The target is an acylphosphatase from Bdellovibrionota, a small enzyme that hydrolyzes acyl phosphates. The site of interest lies where a helix runs alongside the edge of a beta sheet.

Target sequence: MLQMTLIIKGKVQRVGFRYSVVDFVHSEKLPIVGHVRNMPDGSVHVIAQGDIEALKELHRFCTKGPPRAEVREVEQDLIQINKAEFSDFVVLAD

Starting nanobody sequence: EVQLVESGGGLVQAGGSLRLSCVASGISVKNYFLAWYRQPPGNERDWVATIFFNIIKYADSVKGRFTVSRDNAKNTLYLQMNSLEPEDTATYYCWDDYNKIWGQGTLVTVSS

Backbone model:
């Protein structure tokens, strides 16, 4: 099982980014758990846990973002983990 | 507009080496799911290698001889090909799996 961490920079807050990520995970029925949140520096932070094929699809979505977003940079990391540490994929409050 | 431009192909004798380059524009090679494919004359395209994050996979026929790497500053994906065999003769393509885009290809000819 893998954990993907993304720090998404650009025009990415107040454009529906967080909710579009959660909607994508649920509507595509991706077997991914974790969360998405806004950070004080204006970035969006994603922690996602799942198999490589599901994480690839989420990563592809996040490099573009929703129509109103302008993704300028994505900092990313991928690590091996033993087990899922979350029960769903949700927006975390600020 | 995503573009992939391969270069570095040529004529080489068996046992020789070549390094292929794939220069990307419109995407970042550090972030994308990228691959090398090859098409031998008169045949279909065969998978050679894939790179995603820090995960690199190779076809069995090239393991130990070919190495994928990238230079993020030049936005370039590389294929180092060593111990070349006549069976490696093909047009080599770079592939962007996210946008479903091929490069134009670069021809490698390995003579015996």
């Amino acid at each position: 099982m893998l954990q993907m961490t993304l720090i998404i920079k650009g025009k990415v807050q107040r454009v529906g980014f967080r909710y579009s990520v959660v909607d994508f995970v649920h509507s595509e029925k991706l077997p991914i758990v974790g969360h998405v949140r806004n950070m004080p520096d204006g970035s969006v932070h994603v922690i996602a846990q799942g198999d490589i094929e599901a994480l690839k699809e989420l990563h592809r979505f996040c490099t573009k973002g929703p129509p109103r977003a302008e993704v300028r940079e994505v900092e990313q990391d991928l690590i091996q983990i033993n087990k899922a540490e979350f029960s769903d994929f949700v927006v975390l409050a600020d | 507009e995503v573009q992939l431009v391969e270069s570095g192909g040529g004529l080489v004798q068996a046992g020789g080496s070549l390094r292929l380059s794939c220069v990307a524009s419109g995407i970042s090679v550090k972030n994308y799911f990228l691959a090398w494919y090859r098409q031998p004359p008169g045949n279909e395209r065969d998978w050679v290698a894939t790179i995603f994050f820090n995960i690199i996979k190779y076809a069995d026929s090239v393991k130990g001889r070919f190495t994928v790497s990238r230079d993020n500053a030049k936005n370039t994906l590389y294929l180092q090909m060593n111990s070349l065999e006549p069976e490696d003769t093909a047009t080599y393509y770079c592939w962007d799996d996210y946008n479903k885009i091929w490069g134009q290809g670069t021809l490698v000819t390995v003579s015996s």

Residues are numbered sequentially along each chain, without an antibody numbering scheme. The site includes the target's helical stretch from Ile52 to Thr63, with strand residues Leu2, Met4 and much of Glu73 to Leu78. Each variant is compared with the incumbent, the best design so far. Every structure, gain, loss and tie described here is computed rather than measured.

## Variant 1: position 31

The first mutation changes asparagine 31 to leucine in the binder's CDR1 loop. The starting design has no reliable placement on the target, so its contacts are unknown. The variant scores about level with it and is not kept. Leucine's contacts are just as uncertain.

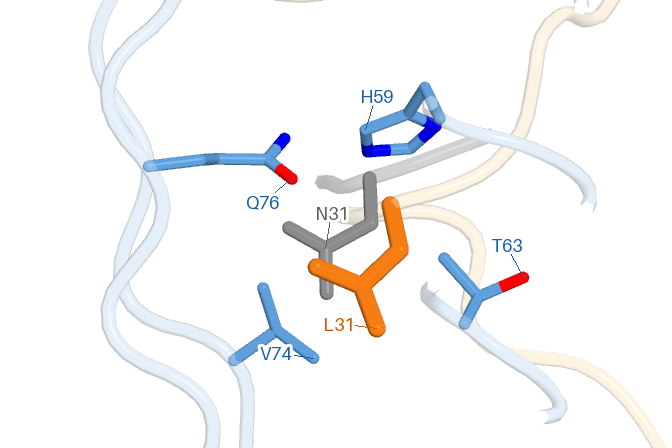
Asparagine 31 to leucine, with the old side chain gray, the new one orange, and target His59, Thr63, Val74 and Gln76 blue. Here and below, any dashes link polar atoms that lie close in one sampled model; the discussion ignores those that don't recur across predictions.

## Variant 2: position 98

In CDR3, the binder's tyrosine 98 goes to isoleucine, again with no known contacts. This variant is predicted to bind more weakly. Losing the ring or its hydroxyl may matter, but there is no dependable pose to check.

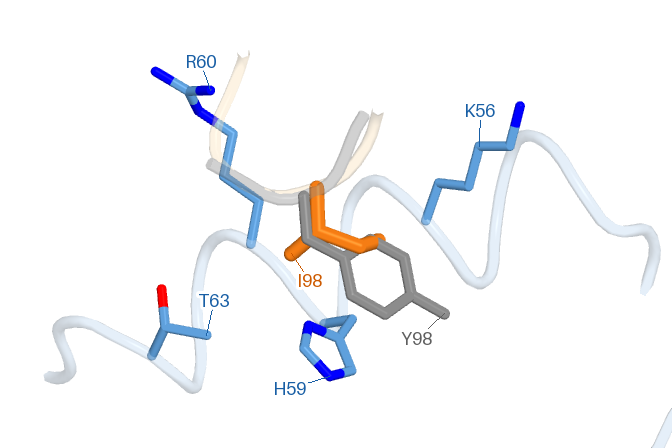
Tyrosine 98 to isoleucine near target Lys56, His59 and Arg60, with the old binder laid onto the new pose.

## Variant 3: position 52

Changing phenylalanine 52 to tyrosine adds a hydroxyl in the binder's CDR2. The mutation is computed to be unfavorable. With neither design reliably placed, contacts cannot say why.

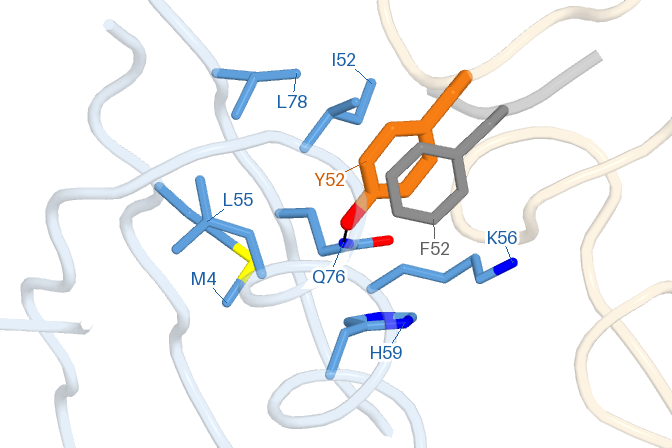
Phenylalanine 52 to tyrosine, with target Ile52, Lys56, His59 and Leu78.

## Variant 4: position 53

Next door in the binder, phenylalanine 53 goes to tyrosine. The result scores below the starting design, which remains the incumbent. The pose is still unresolved, leaving the cause open.

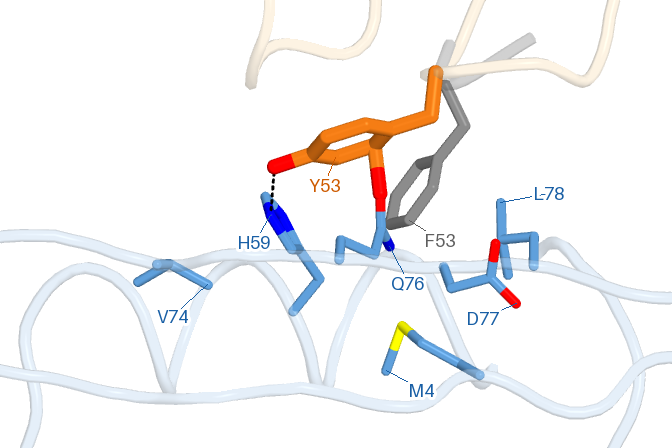
Phenylalanine 53 to tyrosine, with target Met4, His59, Gln76 and Leu78.

## Variant 5: position 55

Mutating isoleucine 55 to leucine moves a branch within a CDR2 side chain whose partners are unknown. The variant is predicted to bind more tightly and becomes the incumbent. A well-defined complex now appears, with binder Leu55 resting against target Ile52 and Leu78. Since the two side chains are isomers, a better shape match to this hydrophobic patch is the likely reason.

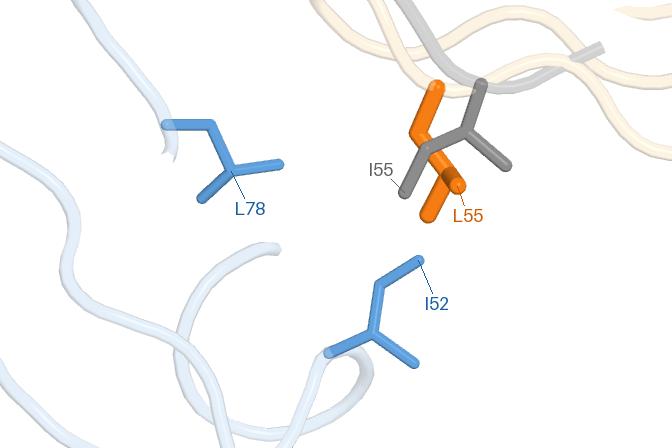
Isoleucine 55 to leucine beside target Ile52 and Leu78.

## Variant 6: position 98

This mutation takes the binder's tyrosine 98 to glutamate. The tyrosine lies against target Lys56, His59 and Arg60. Its side chain hydrogen-bonds to His59 and the Lys56 backbone, while its own backbone bonds to Arg60. By the model, the variant is far less likely to bind. It has no clear pose, suggesting that a negative charge cannot replace the ring and hydroxyl, even among basic neighbors.

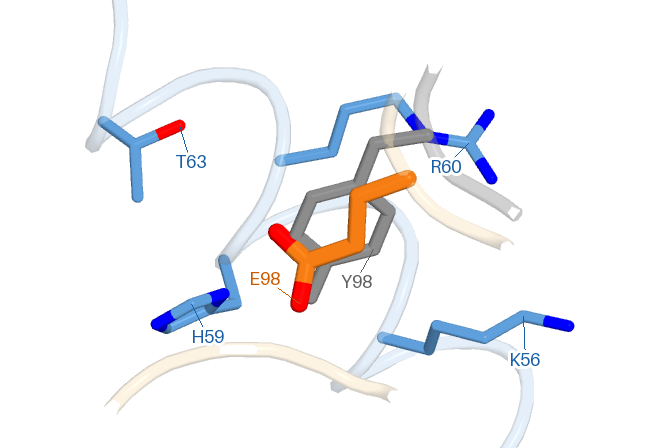
Tyrosine 98 to glutamate, with target Lys56, His59, Arg60 and Thr63.

## Variant 7: position 53

The binder's phenylalanine 53, which touches target Met4, Leu6, His59, Gln76, Asp77 and Leu78, changes to arginine. Predicted binding is far worse, and the placement becomes uncertain. This partly hydrophobic pocket probably cannot repay the cost of burying a charge.

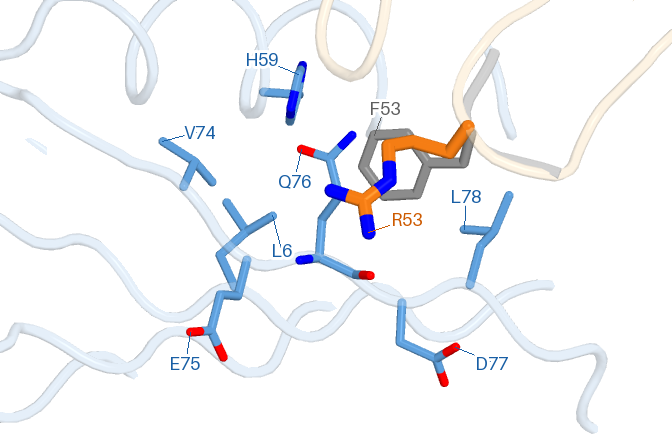
Phenylalanine 53 to arginine near target His59, Gln76, Asp77 and Leu78, with the variant laid onto the earlier pose.

## Variant 8: position 97

In CDR3, aspartate 97 goes to isoleucine. The aspartate forms a salt bridge with target Lys56, but also sits near the like-charged target Glu57. The variant scores far below the incumbent and lacks a settled pose. The salt bridge seems to be worth more than any relief from repulsion.

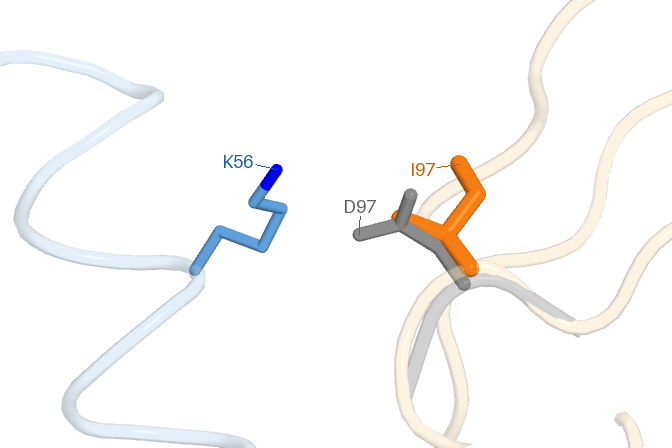
Aspartate 97 to isoleucine near target Lys56, with the variant laid onto the earlier pose.

## Variant 9: position 97

Changing the binder's aspartate 97 to glutamate lengthens the side chain that pairs with target Lys56 by one carbon. This is computed to be highly unfavorable, and no reliable complex emerges. Charge alone is apparently insufficient, and the carboxylate may need aspartate's shorter reach.

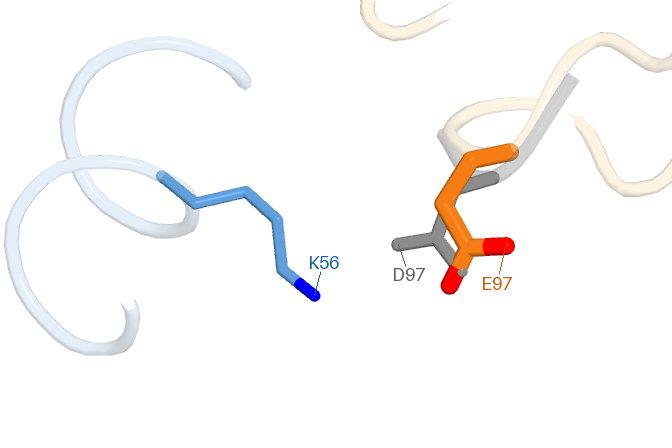
Aspartate 97 to glutamate beside target Lys56.

## Variant 10: position 99

Asparagine 99, a CDR3 residue with no consistent target contact, changes to tyrosine. The variant is predicted to bind much more weakly and cannot be placed with confidence. Contacts do not explain this, though an effect on the loop's shape is possible.

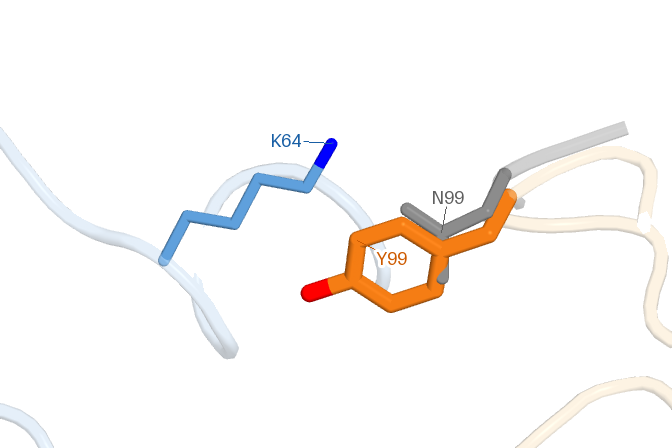
Asparagine 99 to tyrosine, shown with target Lys64.

## Variant 11: position 33

In CDR1, phenylalanine 33 leans against target Lys56 and is mutated to tyrosine. The variant scores below the incumbent, with an uncertain pose. Perhaps the added hydroxyl crowds the interface or finds no partner there.

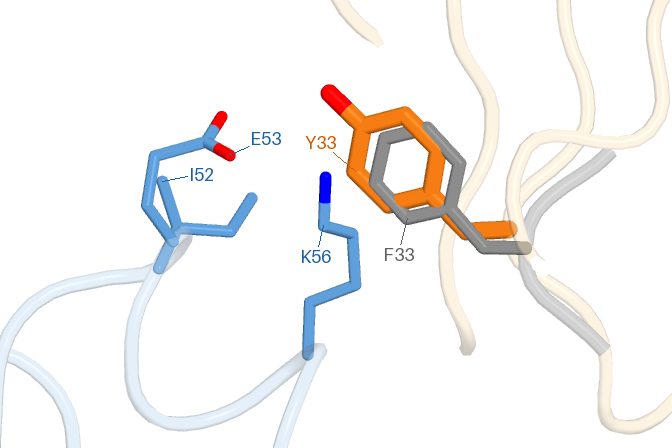
Phenylalanine 33 to tyrosine, with target Ile52, Glu53 and Lys56.

## Variant 12: position 98

Mutating the binder's tyrosine 98 to phenylalanine keeps the ring and removes the hydroxyl that bonds to target His59 and the Lys56 backbone. The model makes this variant far less likely to bind and gives it no firm placement. Together with the isoleucine and glutamate results, this suggests a need for a precisely positioned hydroxyl.

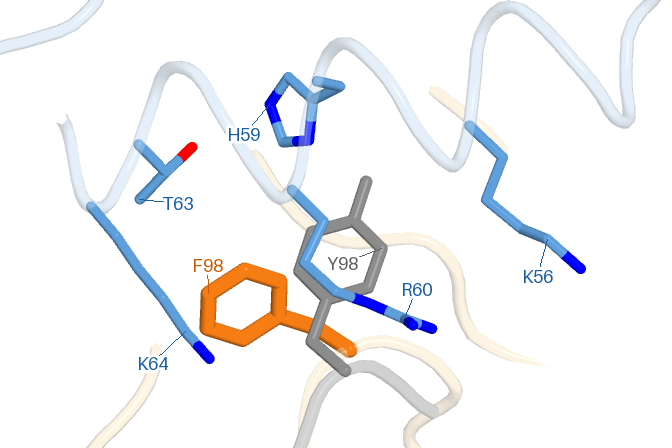
Tyrosine 98 to phenylalanine, with target Lys56, His59 and Arg60.

## Variant 13: position 33

Here the binder's phenylalanine 33 goes to glutamine, exchanging the ring against target Lys56 for a flexible amide. Binding is predicted to be far weaker, and the pose is unclear. Tyrosine costs less at this position, so the ring itself probably provides useful packing.

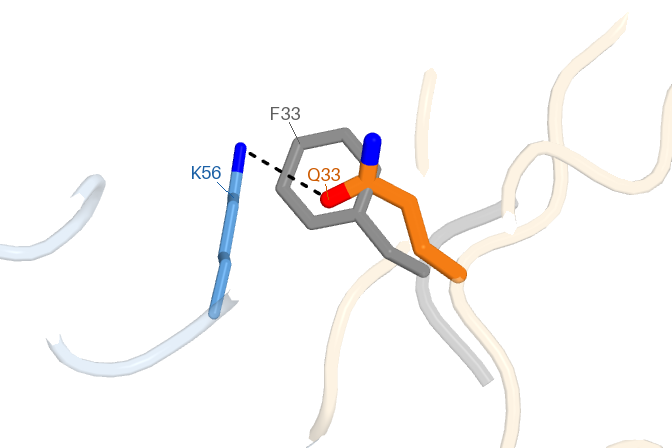
Phenylalanine 33 to glutamine beside target Lys56.

## Variant 14: position 97

Changing the binder's aspartate 97 to glycine removes the side chain paired with target Lys56. The mutation is computed to be strongly unfavorable, leaving no dependable pose. Added flexibility may contribute, but all three replacements point toward a need for aspartate's combination of charge and length.

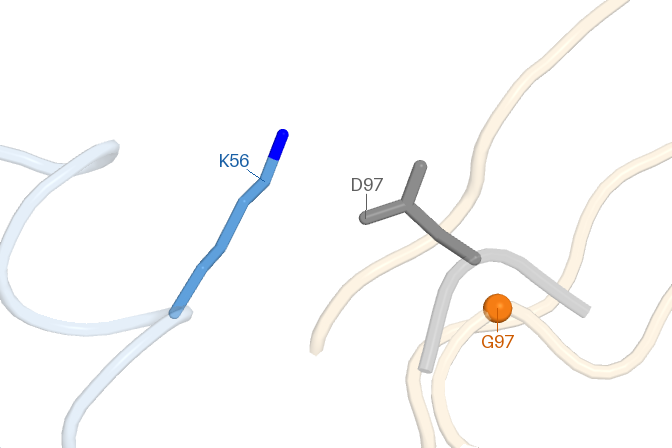
Aspartate 97 to glycine beside target Lys56.

## Variant 15: position 53

The binder's phenylalanine 53 goes to isoleucine, in the pocket lined by target Met4, Leu6, His59 and Gln76 to Leu78. This variant is predicted to bind far more tightly and becomes the incumbent, carrying Leu55 with it.

Ile53 keeps all those neighbors except Leu6. Elsewhere, binder Asn54 gains a hydrogen bond to target Asp77, while binder Tyr98 loses its packing against target His59. The smaller hydrophobic side chain may let CDR2 settle more comfortably along the strand.

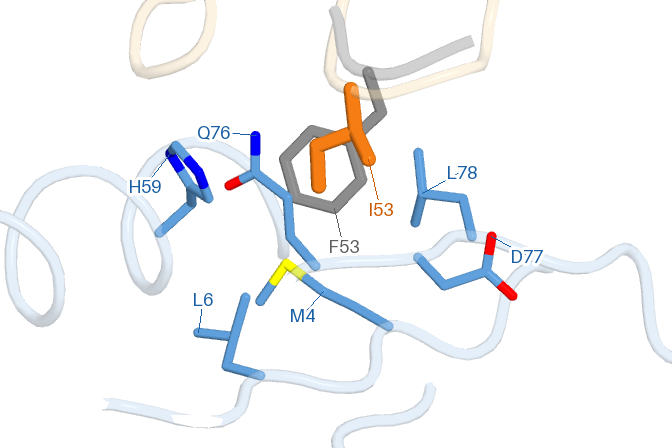
Phenylalanine 53 to isoleucine, with target Met4, Leu6, His59, Gln76, Asp77 and Leu78.

## Variant 16: position 53

Mutating isoleucine 53 to valine trims one carbon from the binder side chain touching target Met4, His59 and Gln76 to Leu78. The variant scores far below the new incumbent. Valine still meets Gln76 to Leu78 but no longer reaches Met4 or His59, so it is probably too short to fill the pocket.

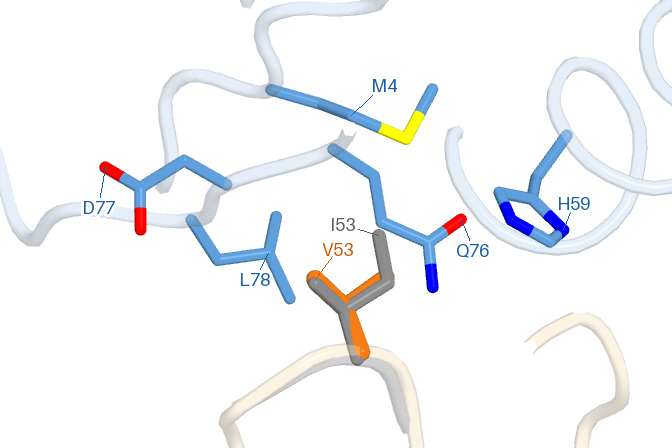
Isoleucine 53 to valine, with target Met4, His59, Gln76, Asp77 and Leu78.

## Variant 17: position 55

The binder's leucine 55, nestled against target Ile52 and Leu78, changes to arginine. Predicted binding is much worse. Arginine touches target Leu2 and Leu78 but leaves Ile52, and binder Tyr98 regains its packing against target His59. Giving up leucine's fit against Ile52 and bringing a charge to a nonpolar patch are the likely costs.

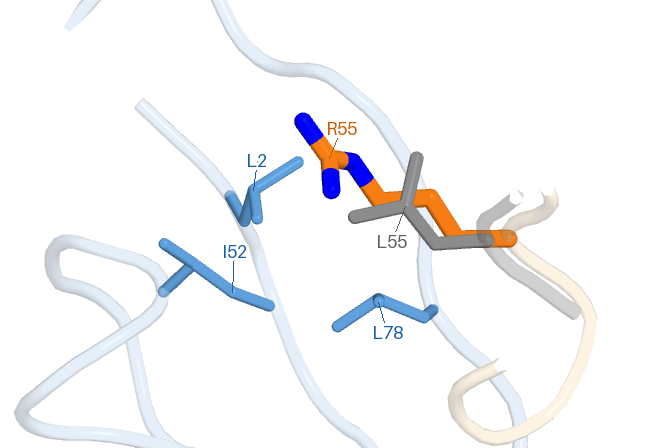
Leucine 55 to arginine, with target Leu2, Ile52 and Leu78.

## Variant 18: position 31

Back in CDR1, asparagine 31 goes to tyrosine. The asparagine only grazes target His59, Thr63 and Gln76. The mutation is computed to be favorable and joins Ile53 and Leu55 in the incumbent. Tyr31 lies against target Thr63, Val74 and Gln76 and hydrogen-bonds to the Val74 backbone. The larger side chain seems to fill space between helix and strand that asparagine leaves open.

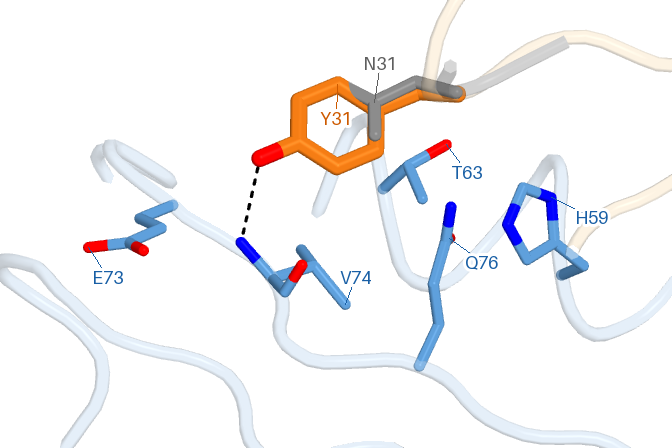
Asparagine 31 to tyrosine, with target Thr63, Val74 and Gln76.

## Variant 19: position 31

Changing the binder's tyrosine 31 to leucine replaces the ring against target Thr63, Val74 and Gln76, along with its hydroxyl. The two designs score about the same, so tyrosine stays. Leucine touches Thr63 and Val74 without the hydrogen bond, suggesting that packing supplies most of the benefit. Its lack of effect in the starting design may reflect the absence of a settled interface to build on.

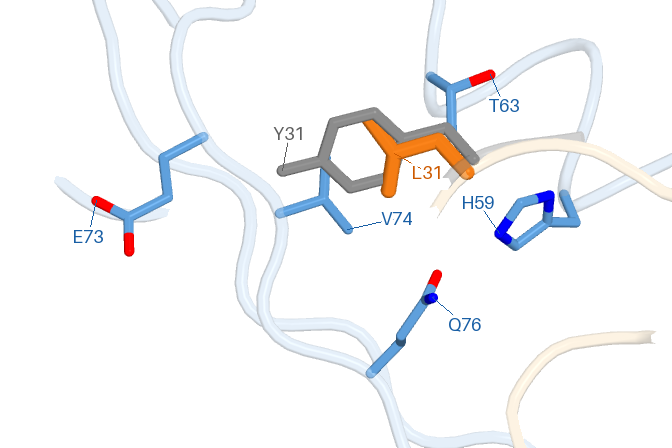
Tyrosine 31 to leucine, with target Thr63, Val74 and Gln76.

## The final design and what the target wants

The best design combines isoleucine 55 to leucine, phenylalanine 53 to isoleucine and asparagine 31 to tyrosine. It is predicted to bind far better than the start, with a confidently modelled interface.

Final sequence: EVQLVESGGGLVQAGGSLRLSCVASGISVKYYFLAWYRQPPGNERDWVATIFINLIKYADSVKGRFTVSRDNAKNTLYLQMNSLEPEDTATYYCWDDYNKIWGQGTLVTVSS

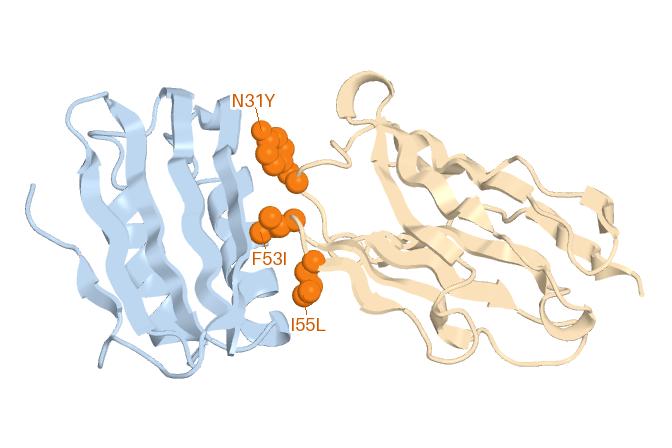
The final complex, with the target pale blue, the binder pale orange and the side chains that differ from the start as orange spheres.

Between the target's helix and sheet, the predictions favor hydrophobic side chains of closely matched shape. Binder position 53 does best with isoleucine, which reaches target Met4 and His59, and position 55 with leucine against target Ile52. Position 31 takes tyrosine or leucine to cover target Thr63 and Val74. Binder Asn54, never varied, adds hydrogen bonds to target Asp77 and the Leu78 backbone.

Along the helix, the predictions favor keeping binder Phe33 and Phe52 against target Ile52 and Lys56, and binder Asp97 in its salt bridge with Lys56. Binder position 98 calls for tyrosine, whose hydroxyl bonds to target His59 and the Lys56 backbone.

They argue against arginine at binder positions 53 and 55, valine at 53, glutamine at 33, tyrosine in place of Asn99, and hydroxyls added to the interface phenylalanines. Conservative swaps deserve particular care here, since a single carbon or hydroxyl can shift predicted binding greatly.